The binder, an antibody Fv, covers a surface of a Hyphomicrobiales cold-shock protein formed mainly by β-strands and their connecting loops, with a short helical segment alongside. Exposed hydrophobic side chains lie here among charged ones.

Target sequence: MCKGTVKHYDGRKGVGIVIPDNGGKDLIIDIKALDRAGLGSPAIGQTLEFDVETDRHGREFAVSLRLT

Starting design: VH: EVKLEESGGGLVQPGGSMKLSCAASGFTFSIASMDWVRQSPEKGLEWVAEIRSKSFNYAIHYAESVKGRFTVSRDDSKSSVYLQMNSLRAEDTGIYYCSGLVSFYWGQGTLVTVSA VL: QVVLTQSPGIMSASPGEKVTITCSASSSLSELYWFQQKPGTSPKLWIYSTSYLESGVPARFRGSGSGTSYSLTISRMEAEDAATYYCQQSDQVPDTFGGGTKLEIK

The two are predicted to dock like this:
Amino acid sequence: MCKGTVKHYDGRKGVGIVIPDNGGKDLIIDIKALDRAGLGSPAIGQTLEFDVETDRHGREFAVSLRLT
Amino acid sequence: EVKLEESGGGLVQPGGSMKLSCAASGFTFSIASMDWVRQSPEKGLEWVAEIRSKSFNYAIHYAESVKGRFTVSRDDSKSSVYLQMNSLRAEDTGIYYCSGLVSFYWGQGTLVTVSA
Amino acid sequence: QVVLTQSPGIMSASPGEKVTITCSASSSLSELYWFQQKPGTSPKLWIYSTSYLESGVPARFRGSGSGTSYSLTISRMEAEDAATYYCQQSDQVPDTFGGGTKLEIK
Repeated sequence: MCKGTVKHYDGRKGVGIVIPDNGGKDLIIDIKALDRAGLGSPAIGQTLEFDVETDRHGREFAVSLRLT
Repeated sequence: EVKLEESGGGLVQPGGSMKLSCAASGFTFSIASMDWVRQSPEKGLEWVAEIRSKSFNYAIHYAESVKGRFTVSRDDSKSSVYLQMNSLRAEDTGIYYCSGLVSFYWGQGTLVTVSA
Repeated sequence: QVVLTQSPGIMSASPGEKVTITCSASSSLSELYWFQQKPGTSPKLWIYSTSYLESGVPARFRGSGSGTSYSLTISRMEAEDAATYYCQQSDQVPDTFGGGTKLEIK
């Protein structure tokens, strides 16, 4: 389980960016991950909890989003 | 580090065809929206096309000036986006940039010159 | 489509001078982006979502505005700030850019 801060969210293009608290690389979030969590449009600076998944190419992204 | 690298530009005659490629690394390409943007002295920066992620069924939009002549596509397994350009005109001349994540990332650009 | 009109097209500023560049939209937007470009390089995101500075952008930069009126302000001009600045909207298809403002150092 990781925590991070919303850097950006774009509802039209369906992407978001979160900055992990642990100092890792910025993580991309899919708008569908927000929809599944019921979070709507997160504010820049909002803190989230999430799990990190790795795609088939070894690249990380945030899932299972939750408000803290 | 995020990196976008365009290739495939060059000199082509009017009416000709050309395919541009953009290879991406440093982020999860498969959930990112990708765009092509071109720049010329006459018209400045001009958005050309977007292709959305799989979550949005790879939805595509084109600038009216290129609709019917250009085709954008992507290959998520290669982290790449492409621009097939047909029926090229002199006004298509410019530097073509690959751009991603709502314009947070830009490549270095590849020059396309359409000249008789 | 949304037309973005930047003003001025070209300006000069002395070191330490306050600089304001404007971007007017033909219809109301929810947010605006600003890019900096120097000769021979690609545009760089400078300000996103109207007022947020991208990483590495000096704190002397500020973005503001709403609706149809937006601005980029430099509180104290520095020589490295000389560049061309573009505004962009992506609220509505097609995405559009302003014509640019060339900022020169005196």

Numbering is sequential along each chain rather than by an antibody scheme. Binder residues carry the prefix VH or VL, and residues without a prefix belong to the target. All structures are computed, and each outcome is an assessment of the predicted interface rather than a measurement. Each variant is built on the best design so far, called the template.

The first replacement, VL D95E in CDR-L3, is predicted to improve binding. Aspartate and glutamate both form salt bridges with R12 and K13, adjacent basic residues in a target loop. Since the partners are unchanged, the extra methylene probably lets the carboxylate meet them with better geometry. This variant becomes the template.

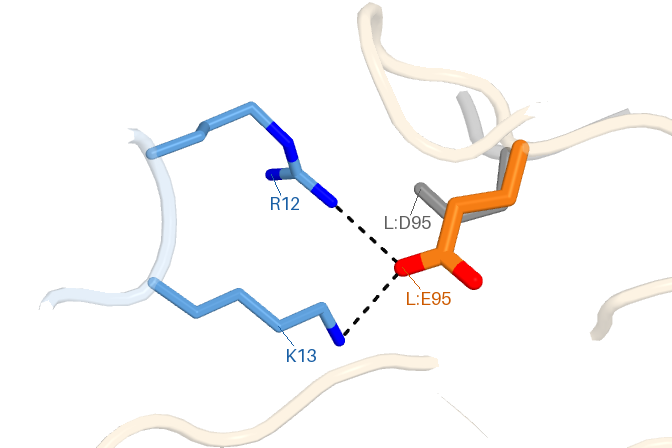
VL D95E beside R12 and K13, with the old side chain in gray, the new one in orange and target residues in blue. In every panel, a dashed line is a polar contact in that particular model; the discussion ignores those that don't recur across predictions.

With VH T28P in CDR-H1, predicted affinity is essentially unchanged. Threonine hydrogen-bonds to the backbone of E60 and rests against F61, whereas proline lies against both I28 and F61. The added nonpolar contact may roughly repay the lost hydrogen bond. The template keeps threonine.

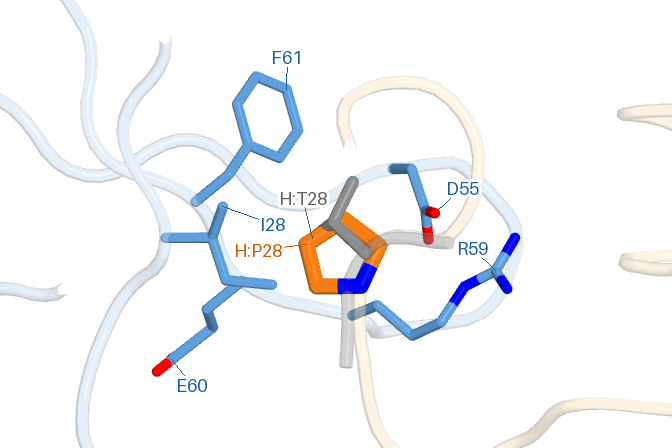
VH T28P with I28, E60 and F61 of the target.

VL S49I, in CDR-L2, makes the modelled interface deteriorate sharply. Serine forms a hydrogen bond with H8 on a target strand, but with isoleucine the complex can no longer be modelled reliably. There are thus no new contacts to interpret, although the missing hydroxyl and the added bulk are both plausible causes. Serine stays.

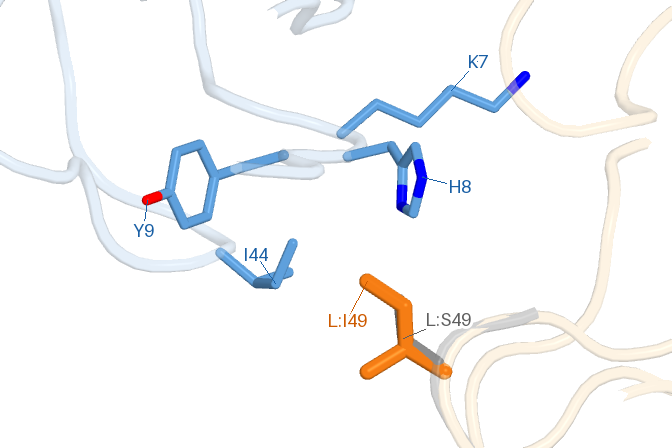
VL S49I with K7, H8, Y9 and I44.

Back in CDR-H1, VH F27P leaves predicted binding about where it was. The phenylalanine ring lies against I28, while proline only grazes R59 and E60. The neighbouring VH T28 gains contact with I28, which may compensate for the missing ring. The replacement is not carried forward.

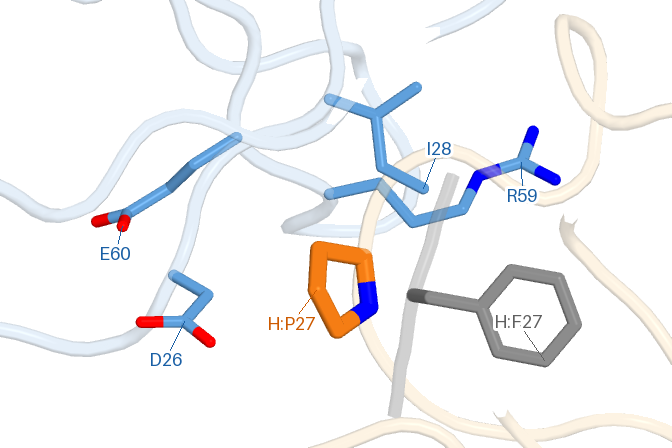
VH F27P with D26, I28, R59 and E60.

Predicted affinity falls steeply with VL S49L. Leucine cannot reproduce the serine's hydrogen bond to H8, and again no dependable binding arrangement emerges. Because leucine and isoleucine fare alike, the difficulty seems to be a larger, nonpolar side chain at this site, wherever it branches. The template is unchanged.

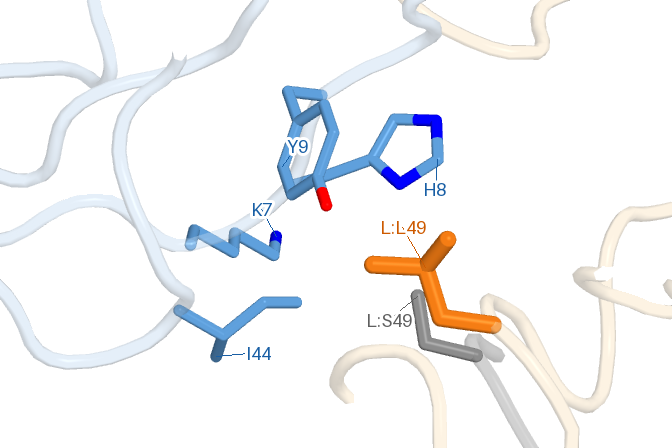
VL S49L with K7, H8, Y9 and I44.

VL E95I is predicted to impair binding. The salt bridges to R12 and K13 give way to glancing contact, and VL S90 also loses its hydrogen bond to R12. A hydrocarbon side chain offers these two positive charges no counter-charge, which probably accounts for the decline. Glutamate is retained.

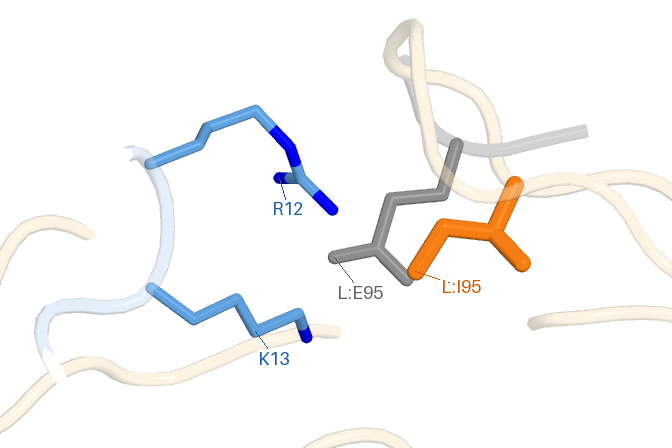
VL E95I beside R12 and K13.

The modelled interface improves with VL Y33W in CDR-L1. Tyrosine both lies against H8 and hydrogen-bonds to it, and tryptophan keeps only the packing. Elsewhere, VH T28 loses contact with F61, VH V102 loses contact with H8, and the hydrogen bond from VL S90 to R12 disappears. The broader indole may cover the histidine ring more effectively, but the contacts alone do not explain the gain. Tryptophan enters the template.

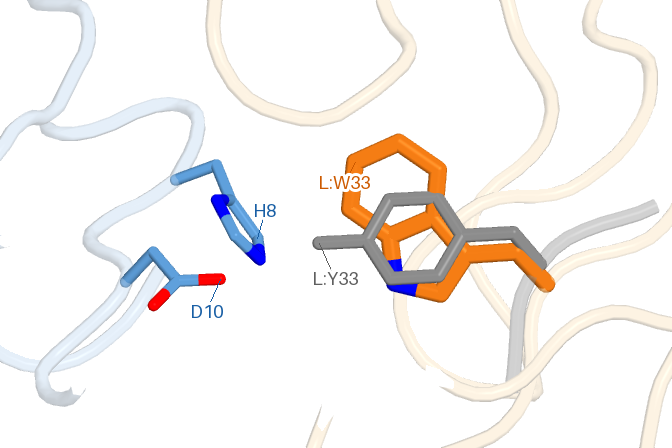
VL Y33W with H8 and D10.

At the same position, VL W33S lowers predicted affinity. Serine makes no persistent contact with the target, and VL E31 loses a hydrogen bond to H8. VH V102 regains contact with H8, and VL E31 no longer sits near the like-charged D10, but these changes apparently cannot make up for a ring against the histidine. The template keeps tryptophan.

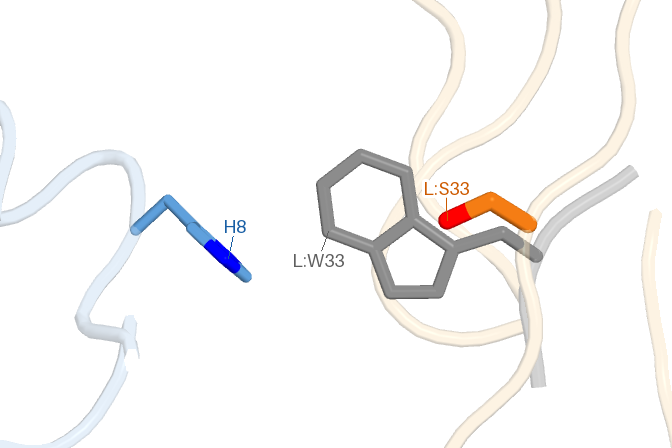
VL W33S with H8.

VL E95D, which restores the starting residue, is predicted to impair binding severely. Aspartate still forms salt bridges with R12 and K13, VH T28 and VH I31 gain contact with F61, and the close approach of VL E31 to D10 is relieved. The contacts therefore do not explain so large a loss. Its direction agrees with the first variant, however, suggesting that reach matters here as well as charge. Glutamate stays.

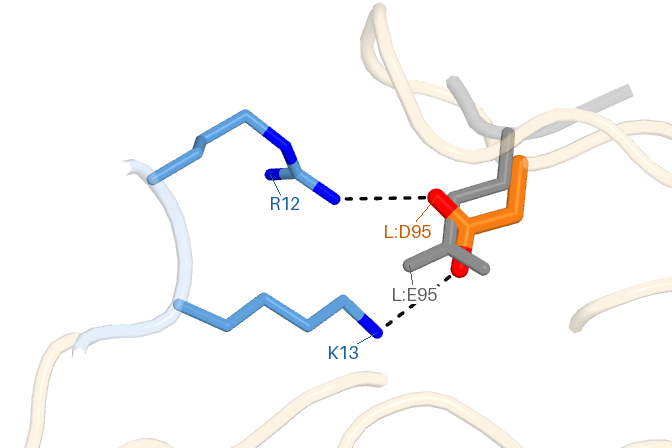
VL E95D beside R12 and K13.

In CDR-H2, VH R52M raises predicted affinity. Arginine donates a hydrogen bond to the backbone of R12, whereas methionine settles against K13. VH T28 also loses its hydrogen bond to the E60 backbone. A reasonable inference is that removing a positive charge beside the basic loop, while offering a flexible nonpolar surface to the lysine's aliphatic stem, outweighs both lost bonds. This variant is the new template.

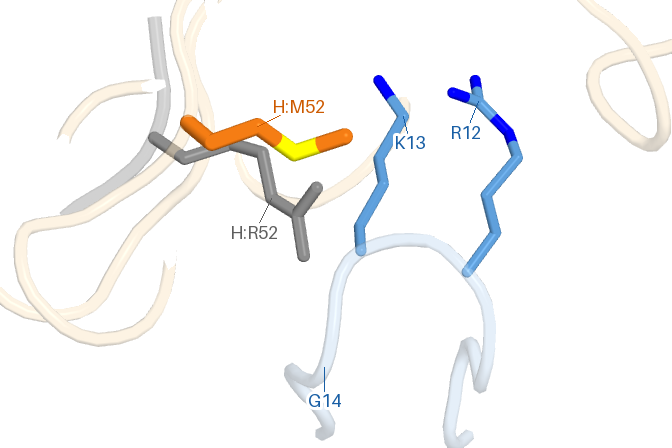
VH R52M with R12, K13 and G14.

The modelled interface deteriorates with VH F104L in CDR-H3. Phenylalanine spans the strand residues K7, H8 and I17, and leucine reaches only I17. Meanwhile VH M52 shifts from K13 to R12, and the backbone of VH F27 gains a hydrogen bond to R59. Hydrophobicity alone appears insufficient without the breadth of the ring, and phenylalanine is kept.

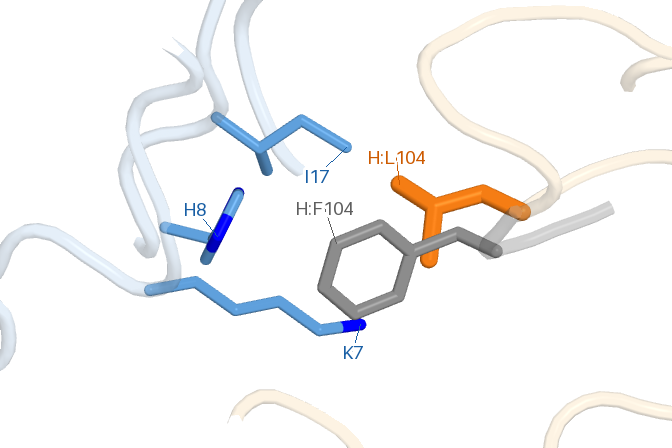
VH F104L with K7, H8 and I17.

VH I31V, in CDR-H1, makes no appreciable difference to predicted binding. Isoleucine touches I28 and D30, while valine, one carbon smaller, retains only D30. This particular contact with I28 seems to contribute little, perhaps because other binder residues also cover it. Isoleucine remains in the template.

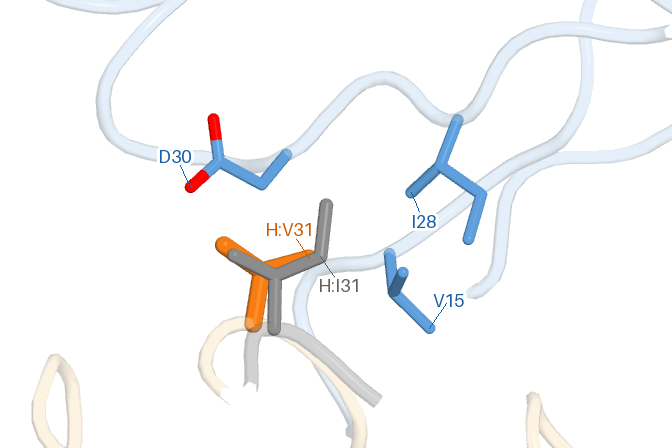
VH I31V with V15, I28 and D30.

With VH F104E, predicted affinity falls. Glutamate forms a salt bridge with K7 and still touches I17, but the contact with H8 is gone. The new ion pair may not repay the cost of placing a charge beside a hydrophobic residue. Together with the leucine result, this suggests that the site favors a broad ring across all three target residues. The variant is set aside.

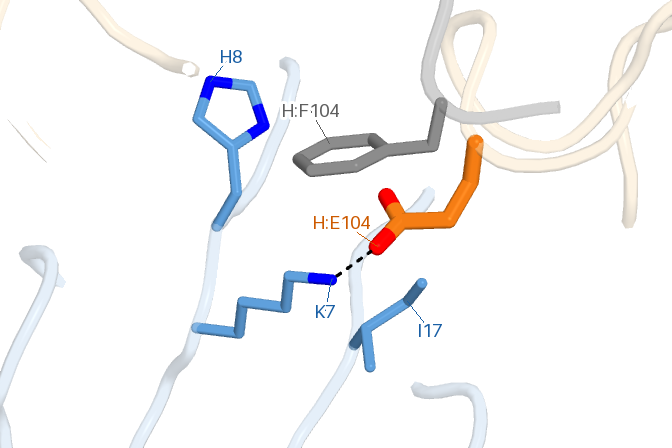
VH F104E with K7, H8 and I17.

Predicted affinity holds steady with VH S33A in CDR-H1. Alanine sits against K13 just as serine does, so the hydroxyl appears dispensable. The template keeps serine.

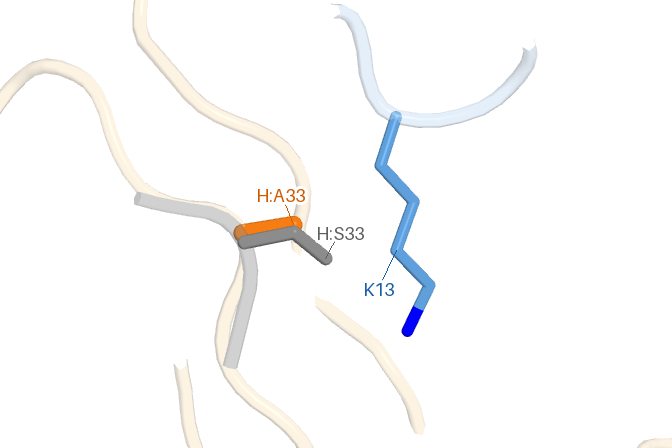
VH S33A beside K13.

Made together, VH T28P, VH A32V and VH S33A are predicted to improve binding. Proline lies against I28 and F61, where threonine in this template only brushes I28 and E60. VH V32 reaches I28, whereas the alanine it replaces has only marginal contact with V15. VH A33 preserves the contact with K13, and the backbone of VH F27 gains a hydrogen bond to R59. Fuller nonpolar coverage of I28 and F61 is a plausible explanation. VH T28P and VH S33A are each neutral alone, the former on an earlier template, but VH A32V is never tested separately, so no single replacement can take the credit. All three are carried forward.

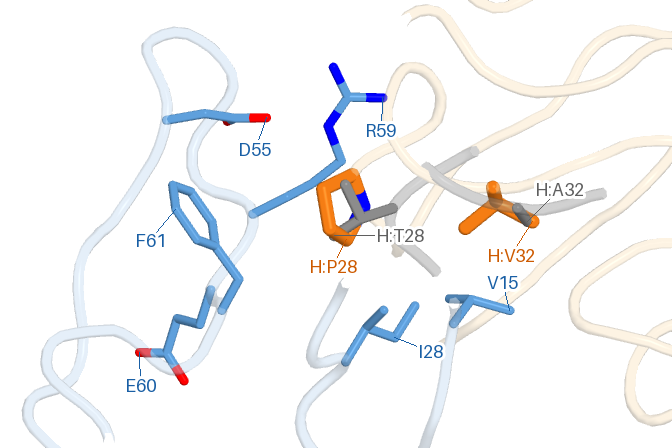
VH T28P and VH A32V with V15, I28, R59, E60 and F61.

This last variant is the best overall, combining VH T28P, VH A32V, VH S33A and VH R52M with VL Y33W and VL D95E. Its interface is modelled with confidence, and its predicted binding is far better than that of the starting design.

Final design: VH: EVKLEESGGGLVQPGGSMKLSCAASGFPFSIVAMDWVRQSPEKGLEWVAEIMSKSFNYAIHYAESVKGRFTVSRDDSKSSVYLQMNSLRAEDTGIYYCSGLVSFYWGQGTLVTVSA VL: QVVLTQSPGIMSASPGEKVTITCSASSSLSELWWFQQKPGTSPKLWIYSTSYLESGVPARFRGSGSGTSYSLTISRMEAEDAATYYCQQSDQVPETFGGGTKLEIK

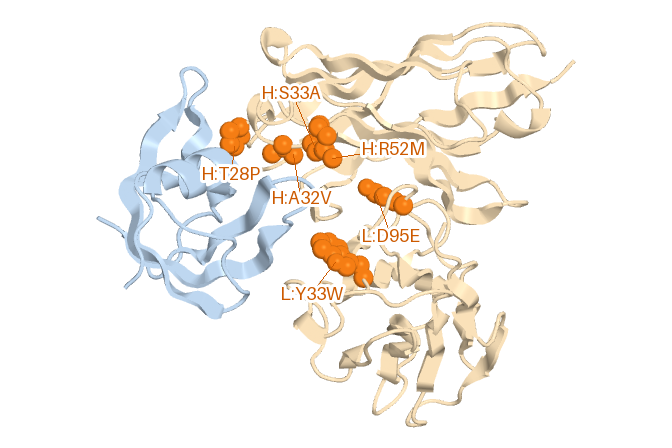
The whole final complex, with the target in pale blue, the binder in pale orange and the side chains that differ from the start as orange spheres.

The predictions favor a binder that matches three neighbouring features of this target. The basic loop at R12 and K13 calls for acidic partners, supplied by VH D35, VH E50 and VL E95, with glutamate preferred to aspartate or isoleucine at the last of these. Beside them, neutral methionine suits VH position 52 better than arginine. The strand surface around K7, H8 and I17 favors broad aromatic rings, namely VL W33 and VH F104, with a small, polar serine retained at VL position 49. The hydrophobic patch at I28 and F61 appears to favor nonpolar coverage, provided in the best design by VH P28 and VH V32 along with VH F27, VH I31 and VH L101, although the single replacements tried in CDR-H1 change little. The models argue against bulky aliphatic residues at VL position 49, against shortening or neutralizing the acid at VL position 95, and against giving up the ring at VL position 33 or VH position 104, even when a salt bridge is gained in exchange.